Side-chain requirements for a nanobody against human Protein C10

The site considered here on human Protein C10 posed a mixed chemical problem. Its helices placed hydrophobic side chains beside polar and charged ones, so a binder had to cover nonpolar surface without stranding charges away from water. The binder was a nanobody of 125 residues. All structures and binding outcomes described here were predicted by computation, and none was measured in an assay.

Target sequence: ASASTQPAALSAEQAKVVLAEVIQAFSAPENAVRMDEARDNACNDMGKMLQFVLPVATQIQQEVIKAYGFSCDGEGVLKFARLVKSYEAQDPEIASLSGKLKALFLPPMTLPPHGPAAGGSVAAS

Starting nanobody: EVQLVESGGGLVQAGGSLRLFCAASGFPFILYGMAWLRQAPGKRREWVAYIDFDGDPSYADSVRDRFTISRDNAKNTVSLQMNSLKPEDTAIYFCAAGYYLFYDLPGNQALYPHWGQGTQVTVSS

A model of the two together, with the target as the first chain:
């Protein structure tokens, strides 16, 4: 639904557009190379995989969201995350897009899609 | 280098209180949610409490209403106030840091790249 009021943050519909653009940016060849290089630098160490991949994935996100008024730094990504979090409980499409984005920050492995809230585990289950 | 250093553990009688602290360094603290997990003798490590990047806490059912997690982004610390302690709370308590995007998966231990060495809490009857 359309909202006519936008005091200091994006509407739910605008947030969906931004999320979709961030997700699509990971498909660009230059960004796929950046992600592959980060994974290669981790040398098959799962701890290093997260250490090296997450900053690169965050940079890709920053490059997209800056066009929508978010600063290109940690505060900017947190502001965007806060916005998305505020809509997730009420908007199933935002929740779905948010889940797709989170999956891009993880290695493309056999990651279980289910998530009992507190009990889920990528490695153990 | 990344460090998470727990403190505040010790011996306490049932019904008593303890406050645990975790000092973090070597990573951008505001981009991480912070967790406490515990491992009792002969048991698997289990999630206890989590505070996300936005300061929103969540708790395992067994400690809800007795434990309070808080964070101080200026000092890069997280604390766990433990009240009404029971003998079954006896465990090694670990501080862990997980990337901000995974705030809805606090129980998934595979998503915590950074861990402390742990601090012992012993609750006598």
């Amino acid at each position: 639904a359309s909202a006519s009021t936008q005091p200091a943050a994006l509407s739910a519909e605008q947030a969906k557009v931004v999320l979709a653009e961030v997700i699509q940016a990971f498909s660009a060849p230059e960004n796929a190379v950046r992600m592959d290089e980060a994974r290669d630098n981790a040398c098959n160490d799962m701890g290093k995989m997260l250490q090296f991949v997450l900053p690169v994935a965050t940079q890709i996100q920053q490059e997209v969201i800056k066009a929508y008024g978010f600063s290109c730094d940690g505060e900017g990504v947190l502001k965007f995350a806060r916005l998305v979090k505020s809509y997730e409980a009420q908007d199933p499409e935002i929740a779905s897009l948010s889940g797709k984005l989170k999956a891009l920050f993880l290695p493309p492995m056999t990651l279980p899609p289910h998530g009992p809230a507190a009990g889920g585990s990528v490695a153990a289950s | 280098e990344v460090q998470l250093v727990e403190s505040g553990g010790g011996l306490v009688q049932a019904g008593g209180s303890l406050r645990l602290f975790c000092a973090a360094s070597g990573f951008p603290f505001i981009l991480y949610g912070m967790a406490w997990l515990r491992q009792a003798p002969g048991k698997r490590r289990e999630w206890v409490a989590y505070i996300d990047f936005d300061g929103d806490p969540s708790y395992a059912d067994s400690v809800r209403d007795r434990f309070t997690i808080s964070r101080d982004n200026a000092k890069n610390t997280v604390s766990l106030q433990m009240n009404s302690l029971k003998p079954e709370d006896t465990a090694i308590y670990f501080c862990a840091a997980g990337y901000y995007l995974f705030y809805d998966l606090p129980g998934n231990q595979a998503l915590y790249p950074h861990w402390g060495q742990g601090t012992q809490v012993t609750v006598s009857s």

Residues were numbered sequentially along each chain, without an antibody numbering scheme. Of the nanobody's binding loops, CDR1 initially lay against target G74 and L78, CDR2 reached target R82 and K85, and CDR3 covered a surface including target L54, V77, K102 and F105. Each variant was made from the best design up to that point, called the working design.

The CDR3 mutation G107L left the score essentially unchanged and was not kept. Neither glycine nor leucine held a persistent contact with the target, although binder L101 and D104 gained packing against target K102.

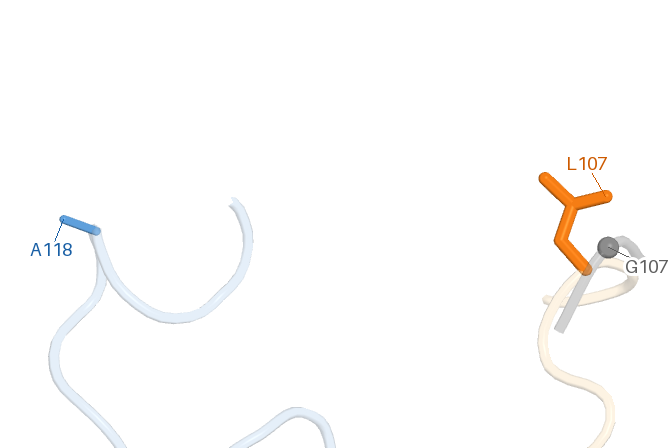
G107L with target A118, showing the old residue in gray, the new one in orange and the target in blue. Throughout, dashed lines are the polar contacts of just the one model drawn; the text follows the consensus of the predictions, so the two can differ.

D52Q, in CDR2, made the nanobody less likely to bind, by the model. The aspartate's salt bridge to target K85 became a hydrogen bond, and nearby binder D54 lost its salt bridge to target R82. A neutral amide probably suited this basic patch less well, and D52 stayed.

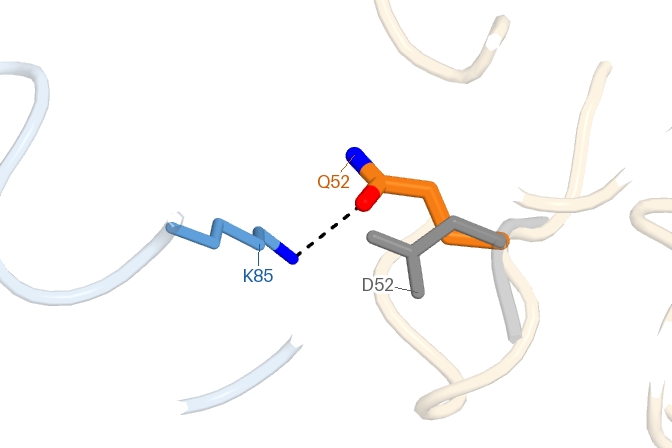
D52Q with target K85.

With N108F in CDR3, the score was about level, and the working design stood. The asparagine had no lasting partner, whereas the ring lay against target L111, P112 and P113. Binder L111 meanwhile left target L106, so the gain may have been offset.

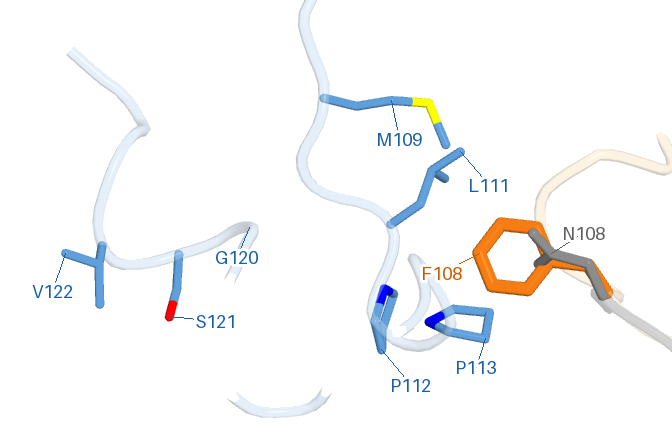
N108F with target residues including M109, L111, P112 and P113.

A variant combining Y103R and Q109L, both in CDR3, was inferior by the score and was discarded. The tyrosine had packed against target K85, E88 and K102 and hydrogen-bonded to E88. Arginine kept the K85 contact and formed a salt bridge with E88, but gave up K102. Binder position 109 had no regular contact in either form, and the effects of the two mutations could not be separated.

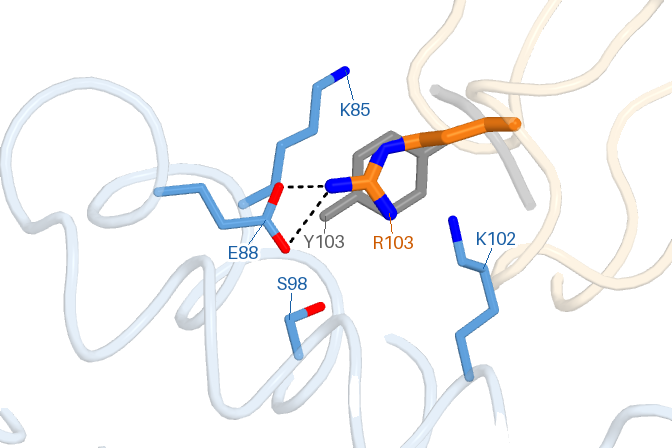
Y103R with target K85, E88, S98 and K102.

G107R was superior by the score and entered the working design. Like the glycine, the arginine made no sustained contact with the target, but the nanobody shifted its placement. The contacts did not explain the gain.

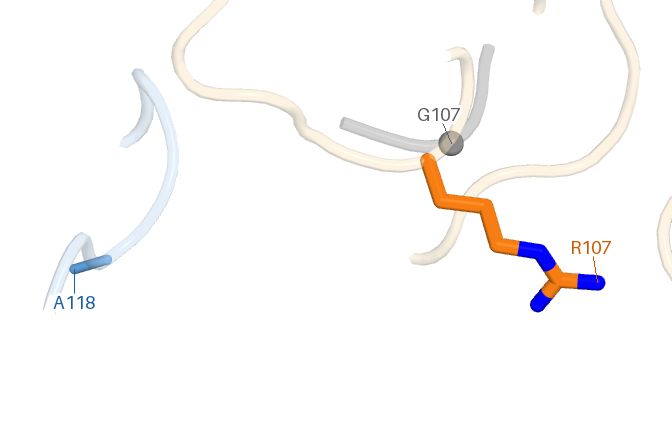
G107R with target A118.

The CDR1 mutation I30L left the nanobody about as likely to bind, by the model, and was not adopted. Isoleucine had rested on target L78, which its differently branched isomer only grazed. Close packing at this position therefore appeared dispensable.

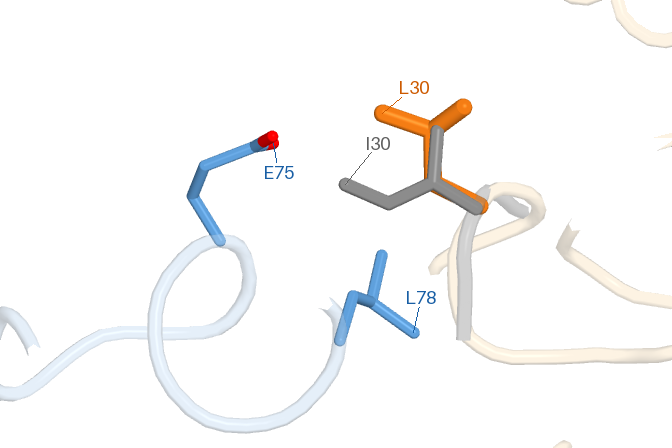
I30L with target E75 and L78.

L111V, in CDR3, proved inferior by the score. Leucine had packed against target L106, whereas the shorter valine only brushed target L50 and L106. The nanobody moved, and its framework residues Q39 and R45 found backbone hydrogen bonds near the target's C terminus. These apparently did not make up for the lost hydrophobic reach, and leucine was retained.

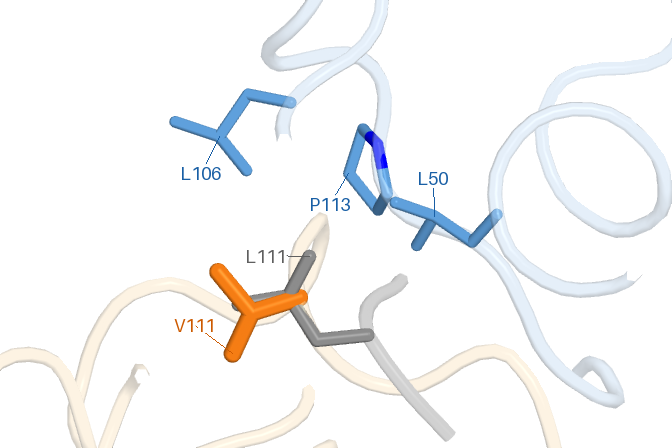
L111V with target L50, L106 and P113.

L105Y, also in CDR3, made no appreciable difference to the score and was set aside. The leucine had no stable contact, and tyrosine merely skimmed target K102. New framework contacts with target S121 and V122 may have balanced losses elsewhere, including that of binder F102 with target F105.

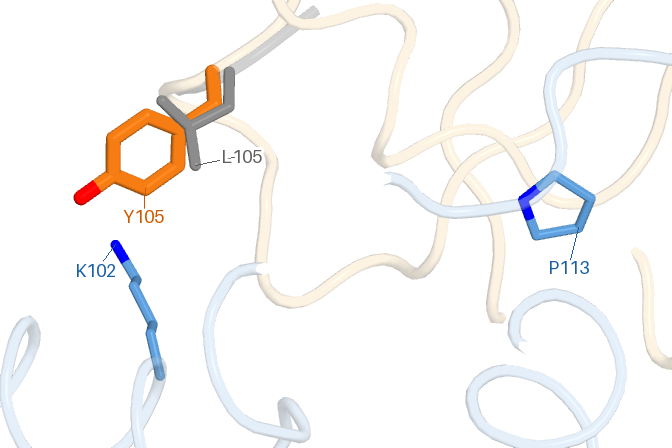
L105Y with target K102 and P113.

By the model, the CDR3 variant L101E was far less likely to bind, and it was rejected. Leucine had lain against the ring of target F105, but with glutamate the nanobody could not be placed reliably. The likely cause was the cost of removing water from a carboxylate at a nonpolar surface.

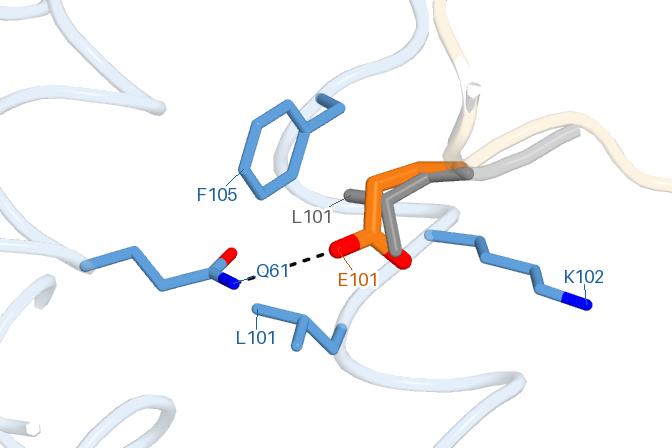
Binder L101E with target Q61, L101, K102 and F105.

Together, the CDR3 mutations Y100M and H114T were far inferior by the score, and neither was kept. Methionine preserved the tyrosine's packing with target V77 and A81 but not L78. Threonine lost the histidine's contact with target Q51 and only grazed target M46, G47 and L50. The nanobody also shifted, taking its I30 and L31 off target L78. Uncovering that leucine may have been costly, although neither mutation could be blamed alone.

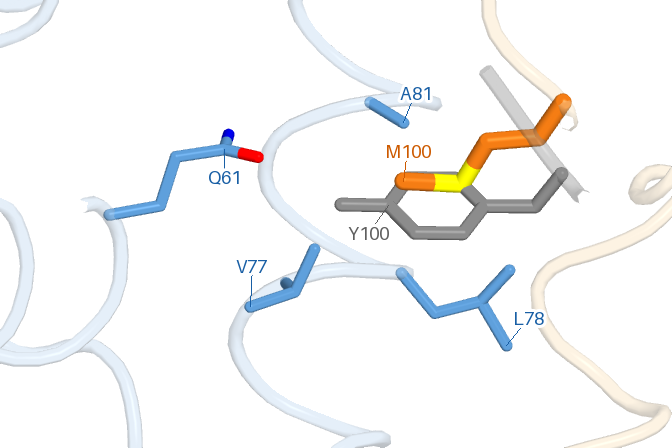
Y100M with target Q61, V77, L78 and A81.

The CDR3 pair G98L and R107I was slightly superior by the score, and both were carried forward. Neither position engaged the target steadily before or after. As the nanobody resettled, its I30 and L31 gained target E75 and V77, respectively, while losses included binder Y100 on target L78 and binder Y103 on target K102. An indirect effect on loop shape was plausible, but could not be assigned to either mutation.

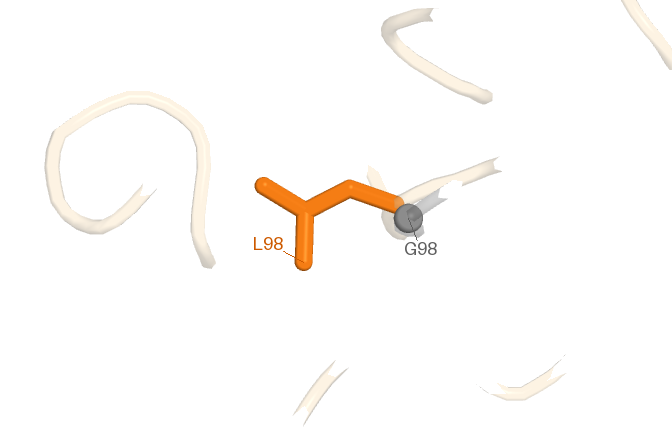
G98L, with no target residue near enough to be drawn.

Y99T, in CDR3, made binding far less likely, by the model, and was dropped. The tyrosine had packed against target L54 while hydrogen-bonding to target T58 and Q61, and the variant yielded no dependable arrangement of the complex. Threonine also bears a hydroxyl, but presumably lacked the length and ring surface to serve both roles.

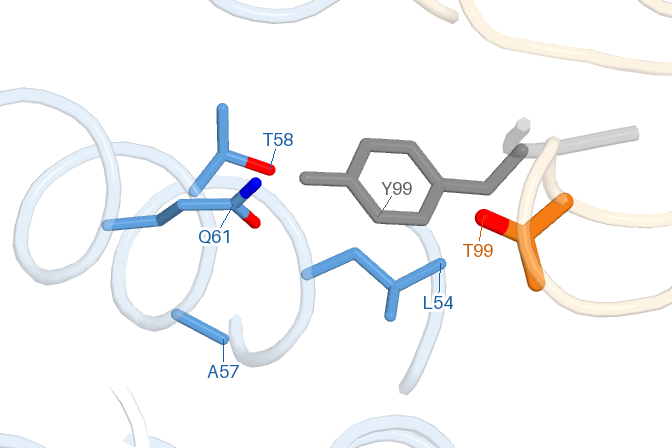
Y99T with target L54, A57, T58 and Q61.

Y103R, now made alone, was slightly superior by the score and joined the working design. Arginine maintained packing against target K85 and replaced the hydrogen bond to target E88 with a salt bridge. Binder F102 gained target L50, and binder L105 gained target K102. The tyrosine had already lost its own K102 contact, so replacing it may have cost less than before, although the absence of Q109L or the other intervening mutations could also explain the contrast.

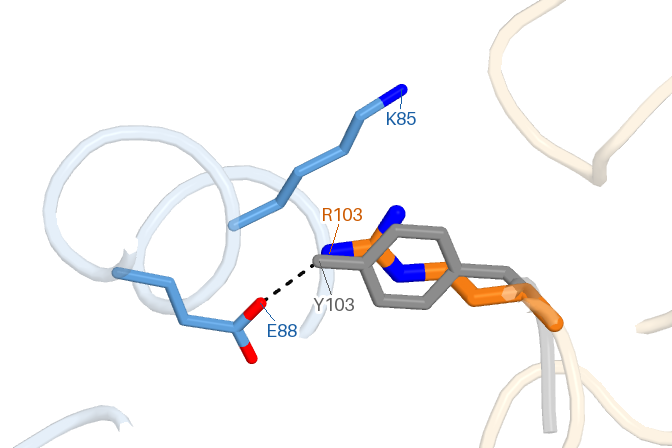
Y103R with target K85 and E88.

The score scarcely moved with D54A in CDR2, and the aspartate remained in the working design. Alanine still packed against target K85 but could not form the salt bridges to target R82 and K85. These seemed expendable, perhaps because binder D52 and D56 also paired with that lysine.

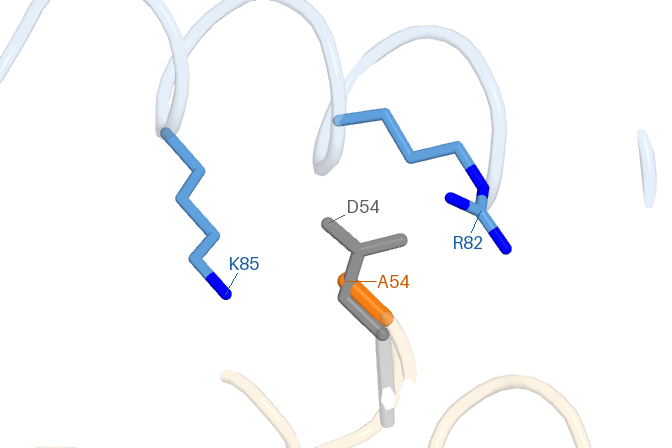
D54A with target R82 and K85.

F102L, in CDR3, was less likely to bind, by the model, and was not retained. Phenylalanine had spanned target L50, K102, F105 and L106, of which leucine reached only L106. Hydrophobicity without the breadth of the ring appeared insufficient.

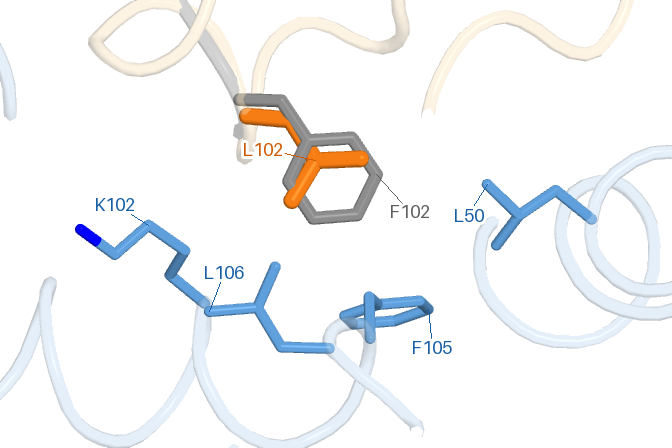
F102L with target L50, K102, F105 and L106.

The best design overall carried G98L, Y103R and isoleucine in place of the original G107. It was far superior to the starting nanobody by the score, and its interface was predicted with confidence.

Final nanobody: EVQLVESGGGLVQAGGSLRLFCAASGFPFILYGMAWLRQAPGKRREWVAYIDFDGDPSYADSVRDRFTISRDNAKNTVSLQMNSLKPEDTAIYFCAALYYLFRDLPINQALYPHWGQGTQVTVSS

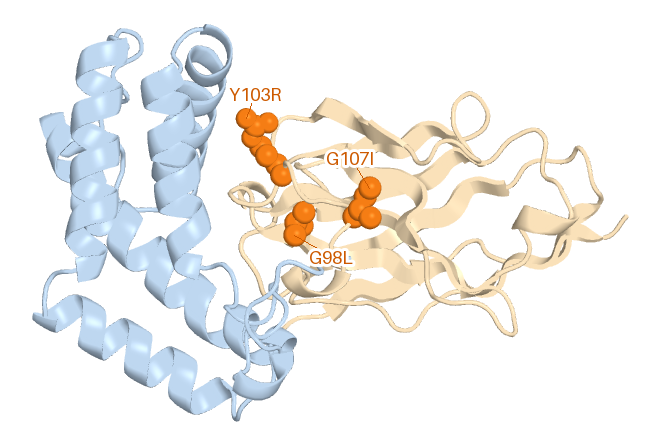
The whole final complex, with the target in pale blue, the binder in pale orange and side chains that differ from the start as orange spheres.

The predictions favored a binder built around large, mostly nonpolar CDR3 side chains. Binder position 99 was best served by tyrosine, reaching target L54, T58 and Q61, position 101 by a hydrophobic residue against target F105, position 102 by a broad aromatic ring, and position 111 by leucine long enough to meet target L106. Keeping binder Y100 and H114 was also favored, although they were tested only together. Among the charges, the model preferred an acid at binder position 52 opposite target K85 and, slightly and only in the later background, arginine at 103 opposite target E88. The acid at binder position 54 was optional.

The predictions argued against shortening the central hydrophobic side chains, placing a carboxylate against target F105, or neutralizing binder D52, and they did not reward extra rings at binder positions 105 and 108. They did favor some changes without direct contact, namely arginine at binder position 107 and then isoleucine there together with leucine at 98, possibly through the way CDR3 was presented to the target.